# Substitutions at the interface between a nanobody and a staphylococcal ASCH domain

The starting design was a nanobody whose three complementarity-determining regions (CDRs) lay against a strand and the neighbouring loops and helices of an ASCH domain-containing protein from Staphylococcus. All structures and binding effects described here were predicted computationally and are not experimental findings.

Target sequence: MEHHMKLNNEPFQQIKNGTKTVEIRLHDEKRQQVRANDIIIFSHIEDKNKTIKVKVKETVEFPSFQALLKQYTNEEIGADKDTQLSQNLASLYNIYSQRDELDYGVLAINIRLIK

Starting nanobody: EVQLVESGGGLVQPGGSLRLSCAASGRTDAIYASAWYRQAPGKGRELVAGILFNGRTGYADSVKGRFTISRDNAKNTLYLQMNSLRPEDTAVYYCAAATGRREGENVEDPSFYAYWGQGTLVTVSS

In silico complex, binder last:
Amino acid sequence: MEHHMKLNNEPFQQIKNGTKTVEIRLHDEKRQQVRANDIIIFSHIEDKNKTIKVKVKETVEFPSFQALLKQYTNEEIGADKDTQLSQNLASLYNIYSQRDELDYGVLAINIRLIK
Amino acid sequence: EVQLVESGGGLVQPGGSLRLSCAASGRTDAIYASAWYRQAPGKGRELVAGILFNGRTGYADSVKGRFTISRDNAKNTLYLQMNSLRPEDTAVYYCAAATGRREGENVEDPSFYAYWGQGTLVTVSS
Repeated sequence: MEHHMKLNNEPFQQIKNGTKTVEIRLHDEKRQQVRANDIIIFSHIEDKNKTIKVKVKETVEFPSFQALLKQYTNEEIGADKDTQLSQNLASLYNIYSQRDELDYGVLAINIRLIK
Repeated sequence: EVQLVESGGGLVQPGGSLRLSCAASGRTDAIYASAWYRQAPGKGRELVAGILFNGRTGYADSVKGRFTISRDNAKNTLYLQMNSLRPEDTAVYYCAAATGRREGENVEDPSFYAYWGQGTLVTVSS
């Protein structure tokens, strides 16, 4: 199954160059459909003609972003290696509300770039 | 890491009630799911009741309408209210927890749960 998602420039480039291997999302209705071996087509949020294609290796549900962040390295999630967990968490809460986190839970999507 | 300690087991007459408690400590904020299992002598562990981080619950058919699972997040404590107890409910009851759910994992499978308490004995006998 194919899924279409958008990325800001930085995570887009990190996935394209192979350094970011874990994407973080709410486990909302759209993400509940993502399965291992599915394809995700990421579009650049500012230029929809720029796309990358990845294969889903696995998904892991967590009750919160903090719980998820404790399971992955900064490199895997596309953060600088010296970034503190609290800084990563603050960045996620700029995108997602804590209410939605409580309602849906969160999803780690482990991906591999398709050559 | 999560540590789990059960309490509240004991001897009770048929038709009686007990409330089991499971105190959780450690990284309790990471708990995705909690469950009660039981094991009677000579039998495998069987799921009794489960509860997810979002409050959704499930019960074995044999206990539906008699048992209620609940959780107090402020106290990090899981409960099992057991009413209308029968001799066949006699077992060691275990508290279990898991901190994440990989795709395809079955929350009813005991292998899903990485953390277990030591168990508390419930004996239902006249």

Residues are numbered sequentially along each chain, rather than by an antibody scheme. In CDR3, Arg101 and Glu103 formed backbone hydrogen bonds with the target strand at Glu61 and Thr59, respectively, while Arg102 made a salt bridge with target Glu58. Tyr32 of CDR1 and Phe53 of CDR2 both rested against target Pro63. Also in CDR1, Asp29 paired with target Lys70, which lay close to the like charge of binder Arg27. Each trial modified the best design so far, termed the parent sequence.

## 1. Positions 32 and 102

With lysine in place of Tyr32 and valine in place of Arg102, the predicted interaction was severely undermined. Tyr32 had covered target Glu61, Phe62 and Pro63, and Arg102 had lain against Val60 while pairing with Glu58. No reliable pose emerged, so lost packing and charge pairing were only inferred causes.

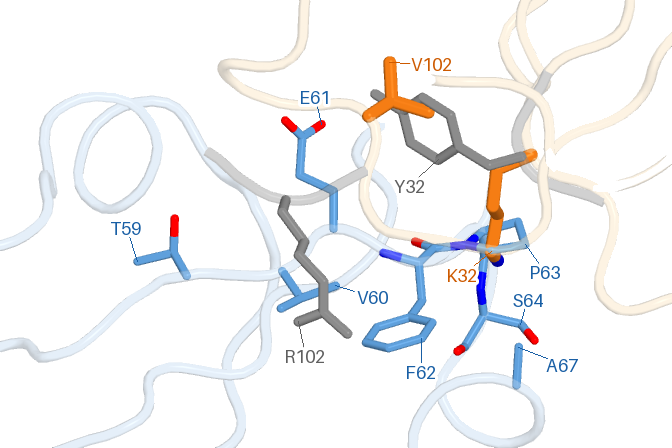
Lysine in place of Tyr32 and valine in place of Arg102, overlaid on the parent pose near target Thr59 to Ser64, with old side chains gray, new ones orange and target residues blue. Each close-up shows one of several predicted models, with close polar atoms joined by dashes; a bond that most other predictions lack is treated as absent in the text.

## 2. Positions 32 and 101

For arginine in place of Tyr32 and alanine in place of Arg101, predicted binding moved sharply downward. The variant could not be placed with confidence. Although target Glu61 was nearby, a positive charge may have suited the nonpolar Phe62 and Pro63 poorly, and alanine lacked the long chain that had rested on Glu61.

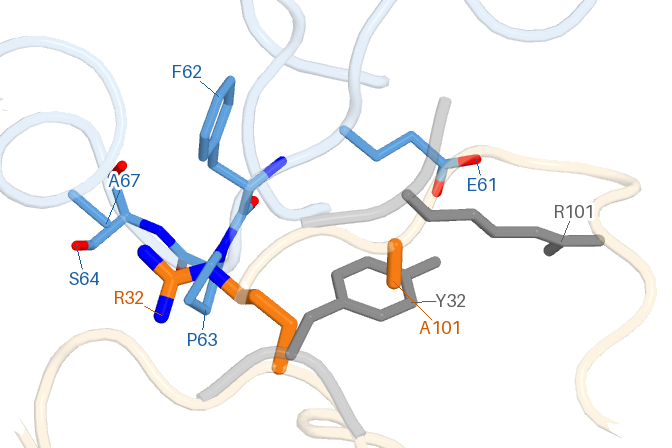
Arginine in place of Tyr32 and alanine in place of Arg101, overlaid on the parent pose near target Glu61, Phe62 and Pro63.

## 3. Positions 53 and 102

With tyrosine in place of Phe53 and serine in place of Arg102, the modelled interface was plausibly much less stable, and its geometry was uncertain. Phe53 had nestled against target Pro63, Tyr104 and Gly105, where an added hydroxyl might be hard to accommodate. Serine also could not supply the salt bridge to target Glu58.

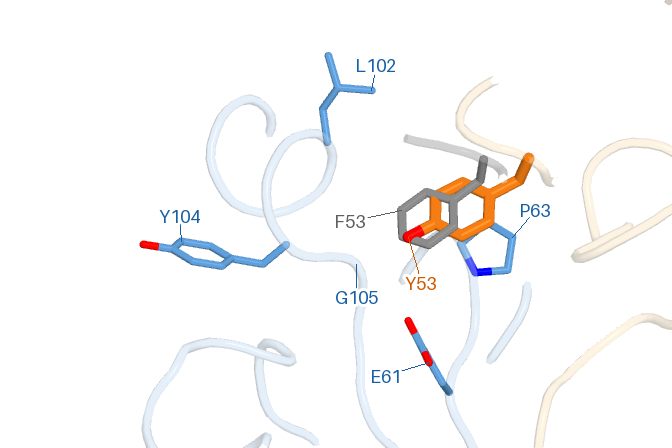
Tyrosine in place of Phe53, beside target Pro63, Tyr104 and Gly105.

## 4. Positions 30 and 53

Leucine in place of both Ala30 and Phe53 was predicted to leave the nanobody far less able to bind. Ala30, in CDR1, had only grazed target Pro63 and Ala67. Crowding there or loss of the aromatic ring at 53 could have been responsible, but no dependable pose distinguished them.

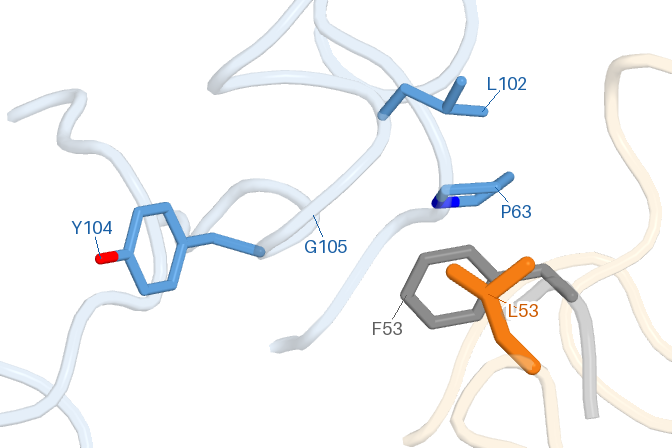
Leucine in place of Phe53, beside target Pro63, Leu102, Tyr104 and Gly105.

## 5. Positions 32 and 103

Owing to glycine in place of Tyr32 and aspartate in place of Glu103, the computed interaction was greatly weakened, with no settled pose. Glycine removed the side chain covering target Phe62 and Pro63. Aspartate kept the charge but was perhaps too short to reach target Arg35 and the Ala36 backbone as glutamate had.

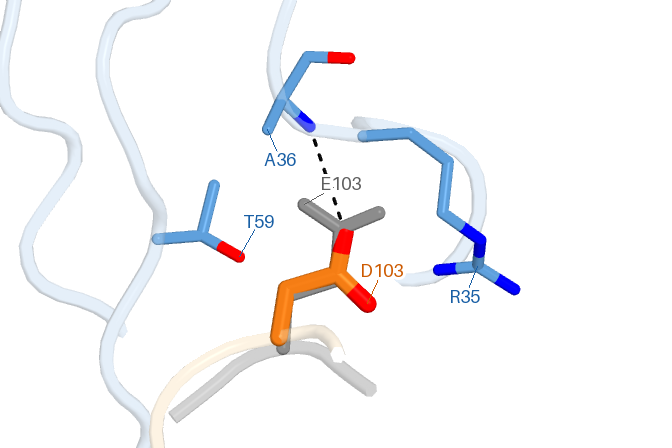
Aspartate in place of Glu103, beside target Arg35, Ala36 and Thr59.

## 6. Positions 32 and 102

Asparagine in place of Tyr32 and tryptophan in place of Arg102 sent expected binding steeply downward. The new contacts could not be established. Asparagine presumably offered too little nonpolar surface to target Phe62 and Pro63, while tryptophan brought bulk but no charge to complement Glu58.

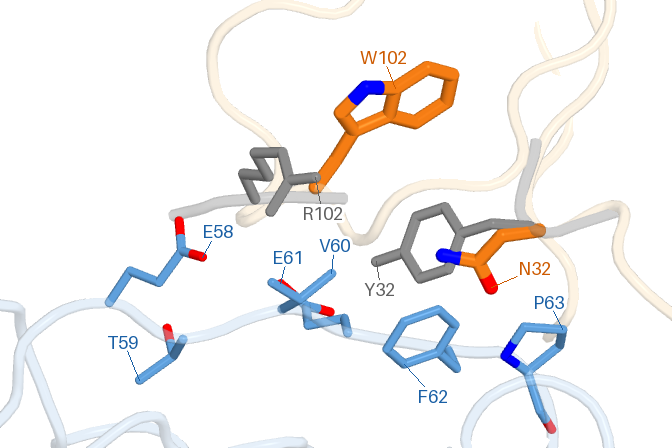
Tryptophan in place of Arg102 and asparagine in place of Tyr32, overlaid on the parent pose along target Glu58 to Pro63.

## 7. Positions 29 and 101

With glutamate in place of Asp29 and lysine in place of Arg101, the modelled interface was plausibly as stable as before. Glu29 kept the salt bridge to target Lys70 but lost the hydrogen bond to Gln66. Lys101 preserved the backbone bond and packing with target Glu61 and added a salt bridge to it. These charge-conserving substitutions were tolerated but not carried forward.

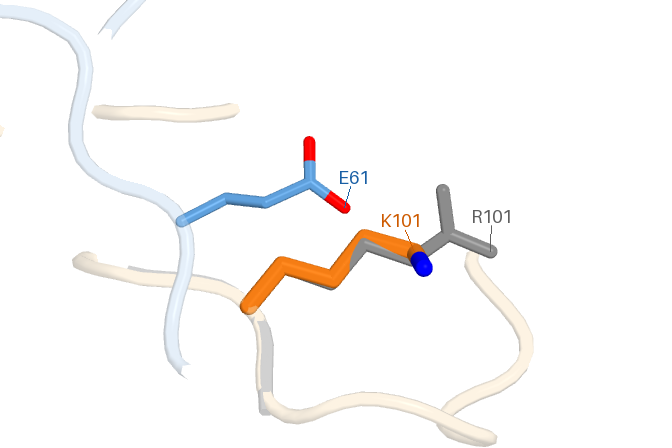
Lysine in place of Arg101, beside target Glu61.

## 8. Positions 30 and 101

Isoleucine in place of Ala30 and asparagine in place of Arg101 were expected to leave the nanobody much less able to bind. No trustworthy pose was obtained. Asparagine could in principle retain the backbone bond to target Glu61, which pointed instead to lost side-chain contact or to crowding by isoleucine.

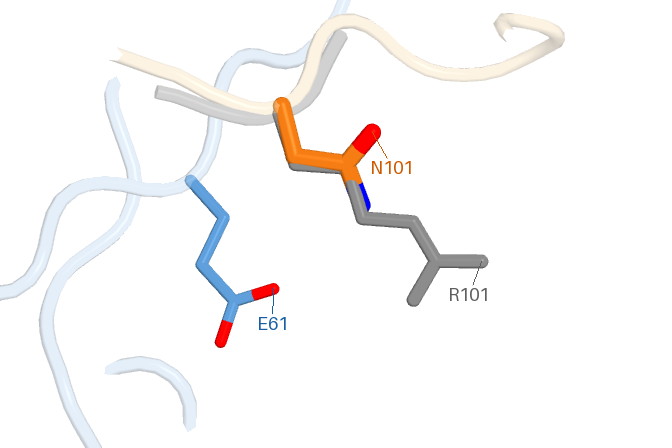
Asparagine in place of Arg101, beside target Glu61.

## 9. Positions 29 and 101

With threonine in place of Asp29 and asparagine in place of Arg101, the predicted interaction was heavily undermined and the pose unresolved. The binder had lost charges complementary to target Lys70 and Glu61. The recurrence of Asn101 cast suspicion on it, although it was never tested alone.

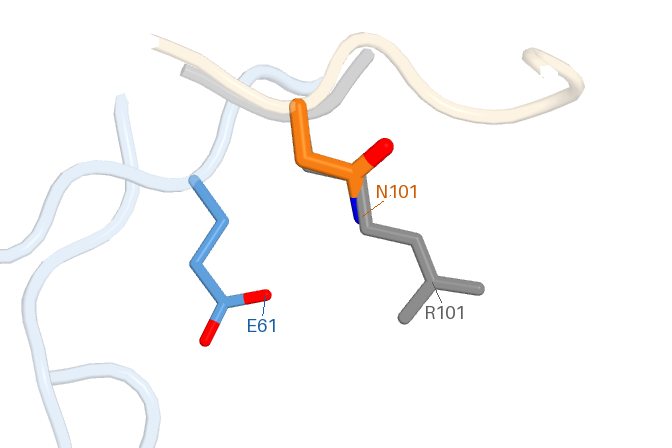
Asparagine in place of Arg101, shown with target Glu61.

## 10. Positions 99 and 102

For phenylalanine in place of Thr99 and aspartate in place of Arg102, the direction of predicted binding was strongly downward. Thr99, in CDR3, had merely brushed target Phe62 and Pro63. Without a credible pose, crowding there and repulsion between Asp102 and target Glu58 both remained possible.

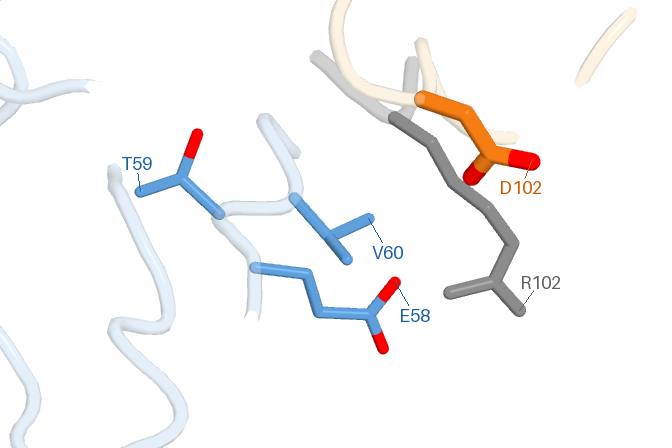
Aspartate in place of Arg102, overlaid on the parent pose near target Glu58, Thr59 and Val60.

## 11. Positions 32 and 106

With phenylalanine in place of Tyr32 and serine in place of Asn106, the modelled interface was plausibly more stable. Phe32 still covered target Glu61, Phe62 and Pro63, so tyrosine's hydrogen bond to Glu61 appeared dispensable. Position 106, in CDR3, made no persistent target contact before or after, though an indirect contribution could not be excluded. This variant became the parent sequence.

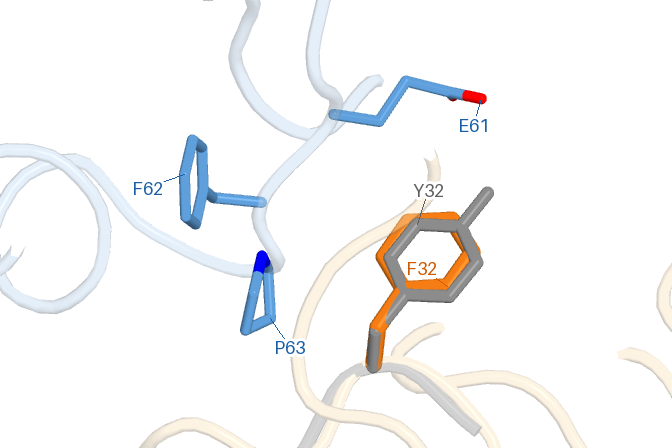
Phenylalanine in place of Tyr32, beside target Glu61, Phe62 and Pro63.

## 12. Positions 29 and 54

Asparagine in place of Asp29 and serine in place of Asn54 were predicted to leave the nanobody far less able to bind. Neutral Asn29 lost the salt bridge to target Lys70 and the hydrogen bond to Gln66, retaining only glancing contacts. In CDR2, Ser54 gave up a faint contact with target Leu102 and Asp103. Either loss may have contributed.

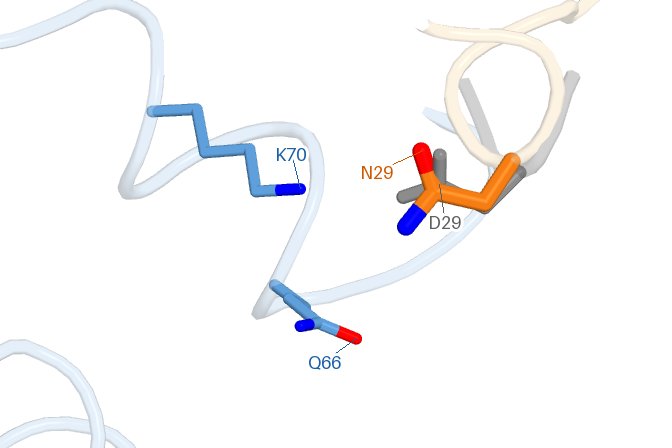
Asparagine in place of Asp29, beside target Gln66 and Lys70.

## 13. Positions 53 and 103

Owing to valine in place of Phe53 and arginine in place of Glu103, the computed interaction was severely weakened, and no clear pose remained. Valine was probably too small to span target Pro63 and Tyr104, and the new arginine may have been repelled by target Arg35.

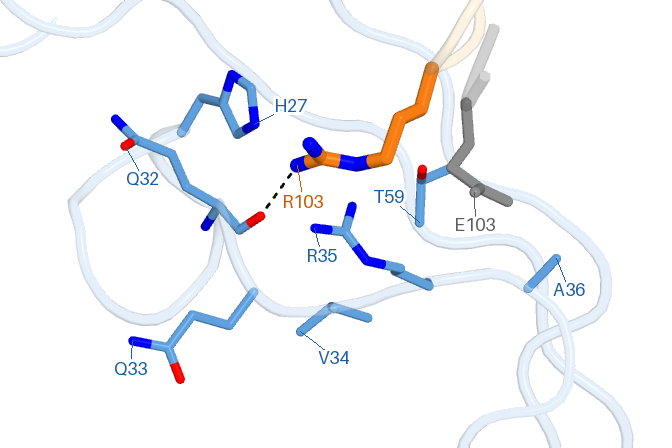
Arginine in place of Glu103, near target Gln32 to Ala36 and Thr59.

## 14. Positions 32 and 103

Leucine in place of Phe32 and serine in place of Glu103 moved predicted binding upward. Leu32 maintained contact with target Glu61, Phe62 and Pro63, suggesting that nonpolar bulk sufficed without a ring. Ser103 kept the backbone bond to target Thr59 but relinquished Arg35 and Ala36, while binder Arg101 lost the packing and salt bridge it had made with Glu61 in the parent sequence. The contacts therefore did not explain the gain. Both substitutions were carried forward.

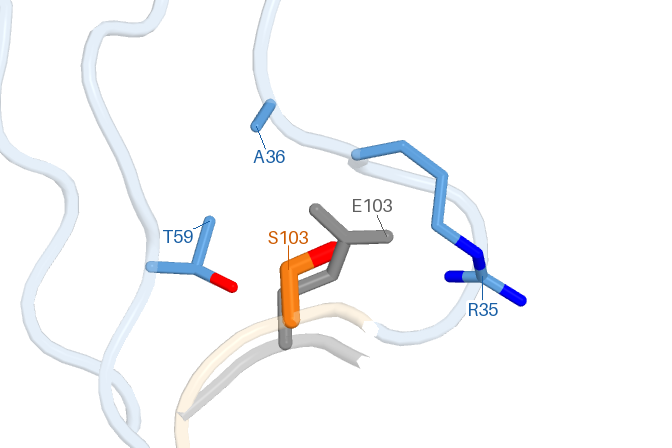
Serine in place of Glu103, beside target Arg35, Ala36 and Thr59.

## 15. Positions 53 and 102

With glutamine in place of both Phe53 and Arg102, the modelled interface was plausibly far less stable and could not be reliably defined. A neutral, polar amide probably replaced neither the ring against target Pro63 nor the charge facing Glu58.

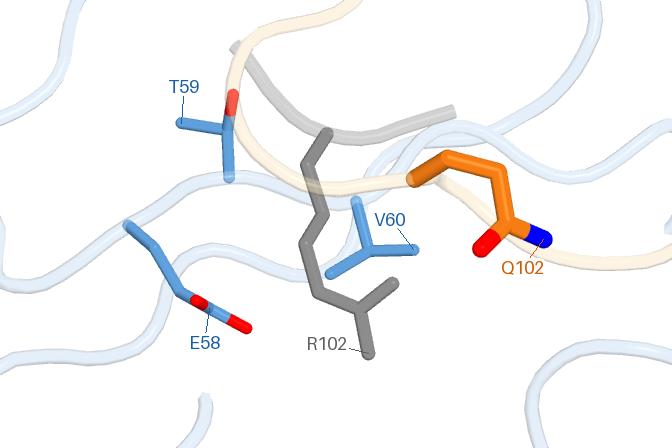
Glutamine in place of Arg102, overlaid on the parent pose near target Glu58, Thr59 and Val60.

## 16. Positions 100 and 103

With phenylalanine in place of Gly100 and asparagine in place of Ser103, the predicted interaction was reinforced. Where glycine in CDR3 had scarcely reached the strand, Phe100 lay against the hydrophobic target residues Val60 and Phe62. Asn103 kept the backbone pairing with target Thr59, added hydrogen bonds to that residue and contacted Glu58.

Elsewhere, binder Asn54 gained a hydrogen bond to the backbone of target Asp103, and binder Arg101 recovered its packing and salt bridge with Glu61, although binder Asp29 lost its bridge to Lys70. Both substitutions were retained, and neither could be credited alone.

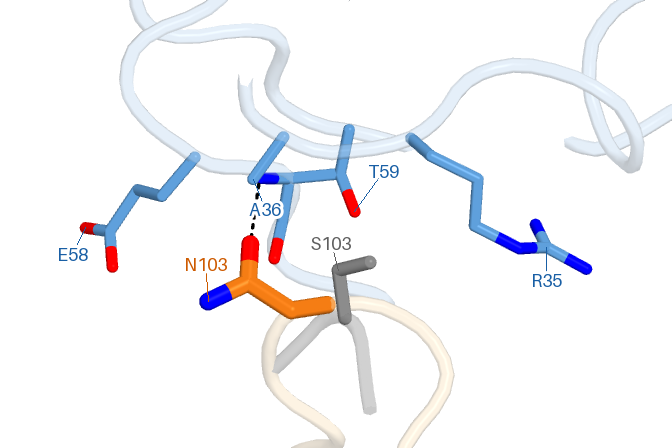
Asparagine in place of Ser103, beside target Arg35, Ala36, Glu58 and Thr59.

## The final design and the preferences of the target

The variant from trial 16 was the best overall and was predicted to bind far better than the starting design. It carried Leu32, Phe100, Asn103 and Ser106.

Final nanobody: EVQLVESGGGLVQPGGSLRLSCAASGRTDAILASAWYRQAPGKGRELVAGILFNGRTGYADSVKGRFTISRDNAKNTLYLQMNSLRPEDTAVYYCAAATFRRNGESVEDPSFYAYWGQGTLVTVSS

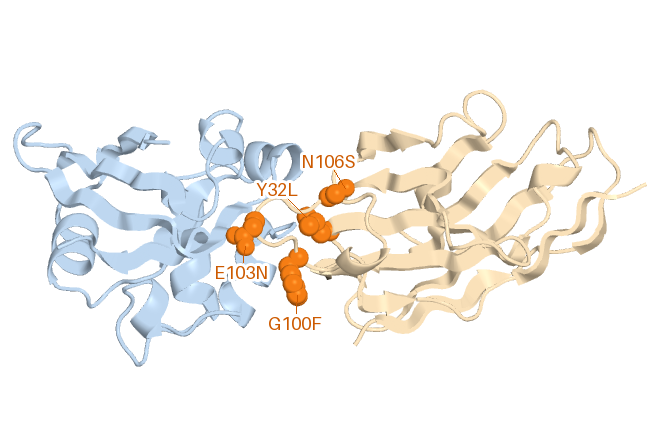
The final complex, with the target pale blue, the binder pale orange and side chains that differ from the start as orange spheres.

The predictions favored a CDR3 paired through its backbone with the target strand at Thr59 and Glu61. Along it, they favored a hydrophobic ring at binder position 100, long positive side chains at 101 and 102 facing target Glu61 and Glu58, and a small, neutral polar residue at 103. Around target Pro63, they favored leucine or phenylalanine at binder position 32 and phenylalanine at 53.

The predictions disfavored variants with glycine, asparagine or a positive charge at 32, larger residues at 30, short residues at 101, aspartate or arginine at 103, or any tested replacement of Phe53 or Arg102. An acidic residue at 29 also appeared safer than a neutral one, although its salt bridge was absent from the final model. Because substitutions were always made in pairs, each of these single-position preferences remained an inference.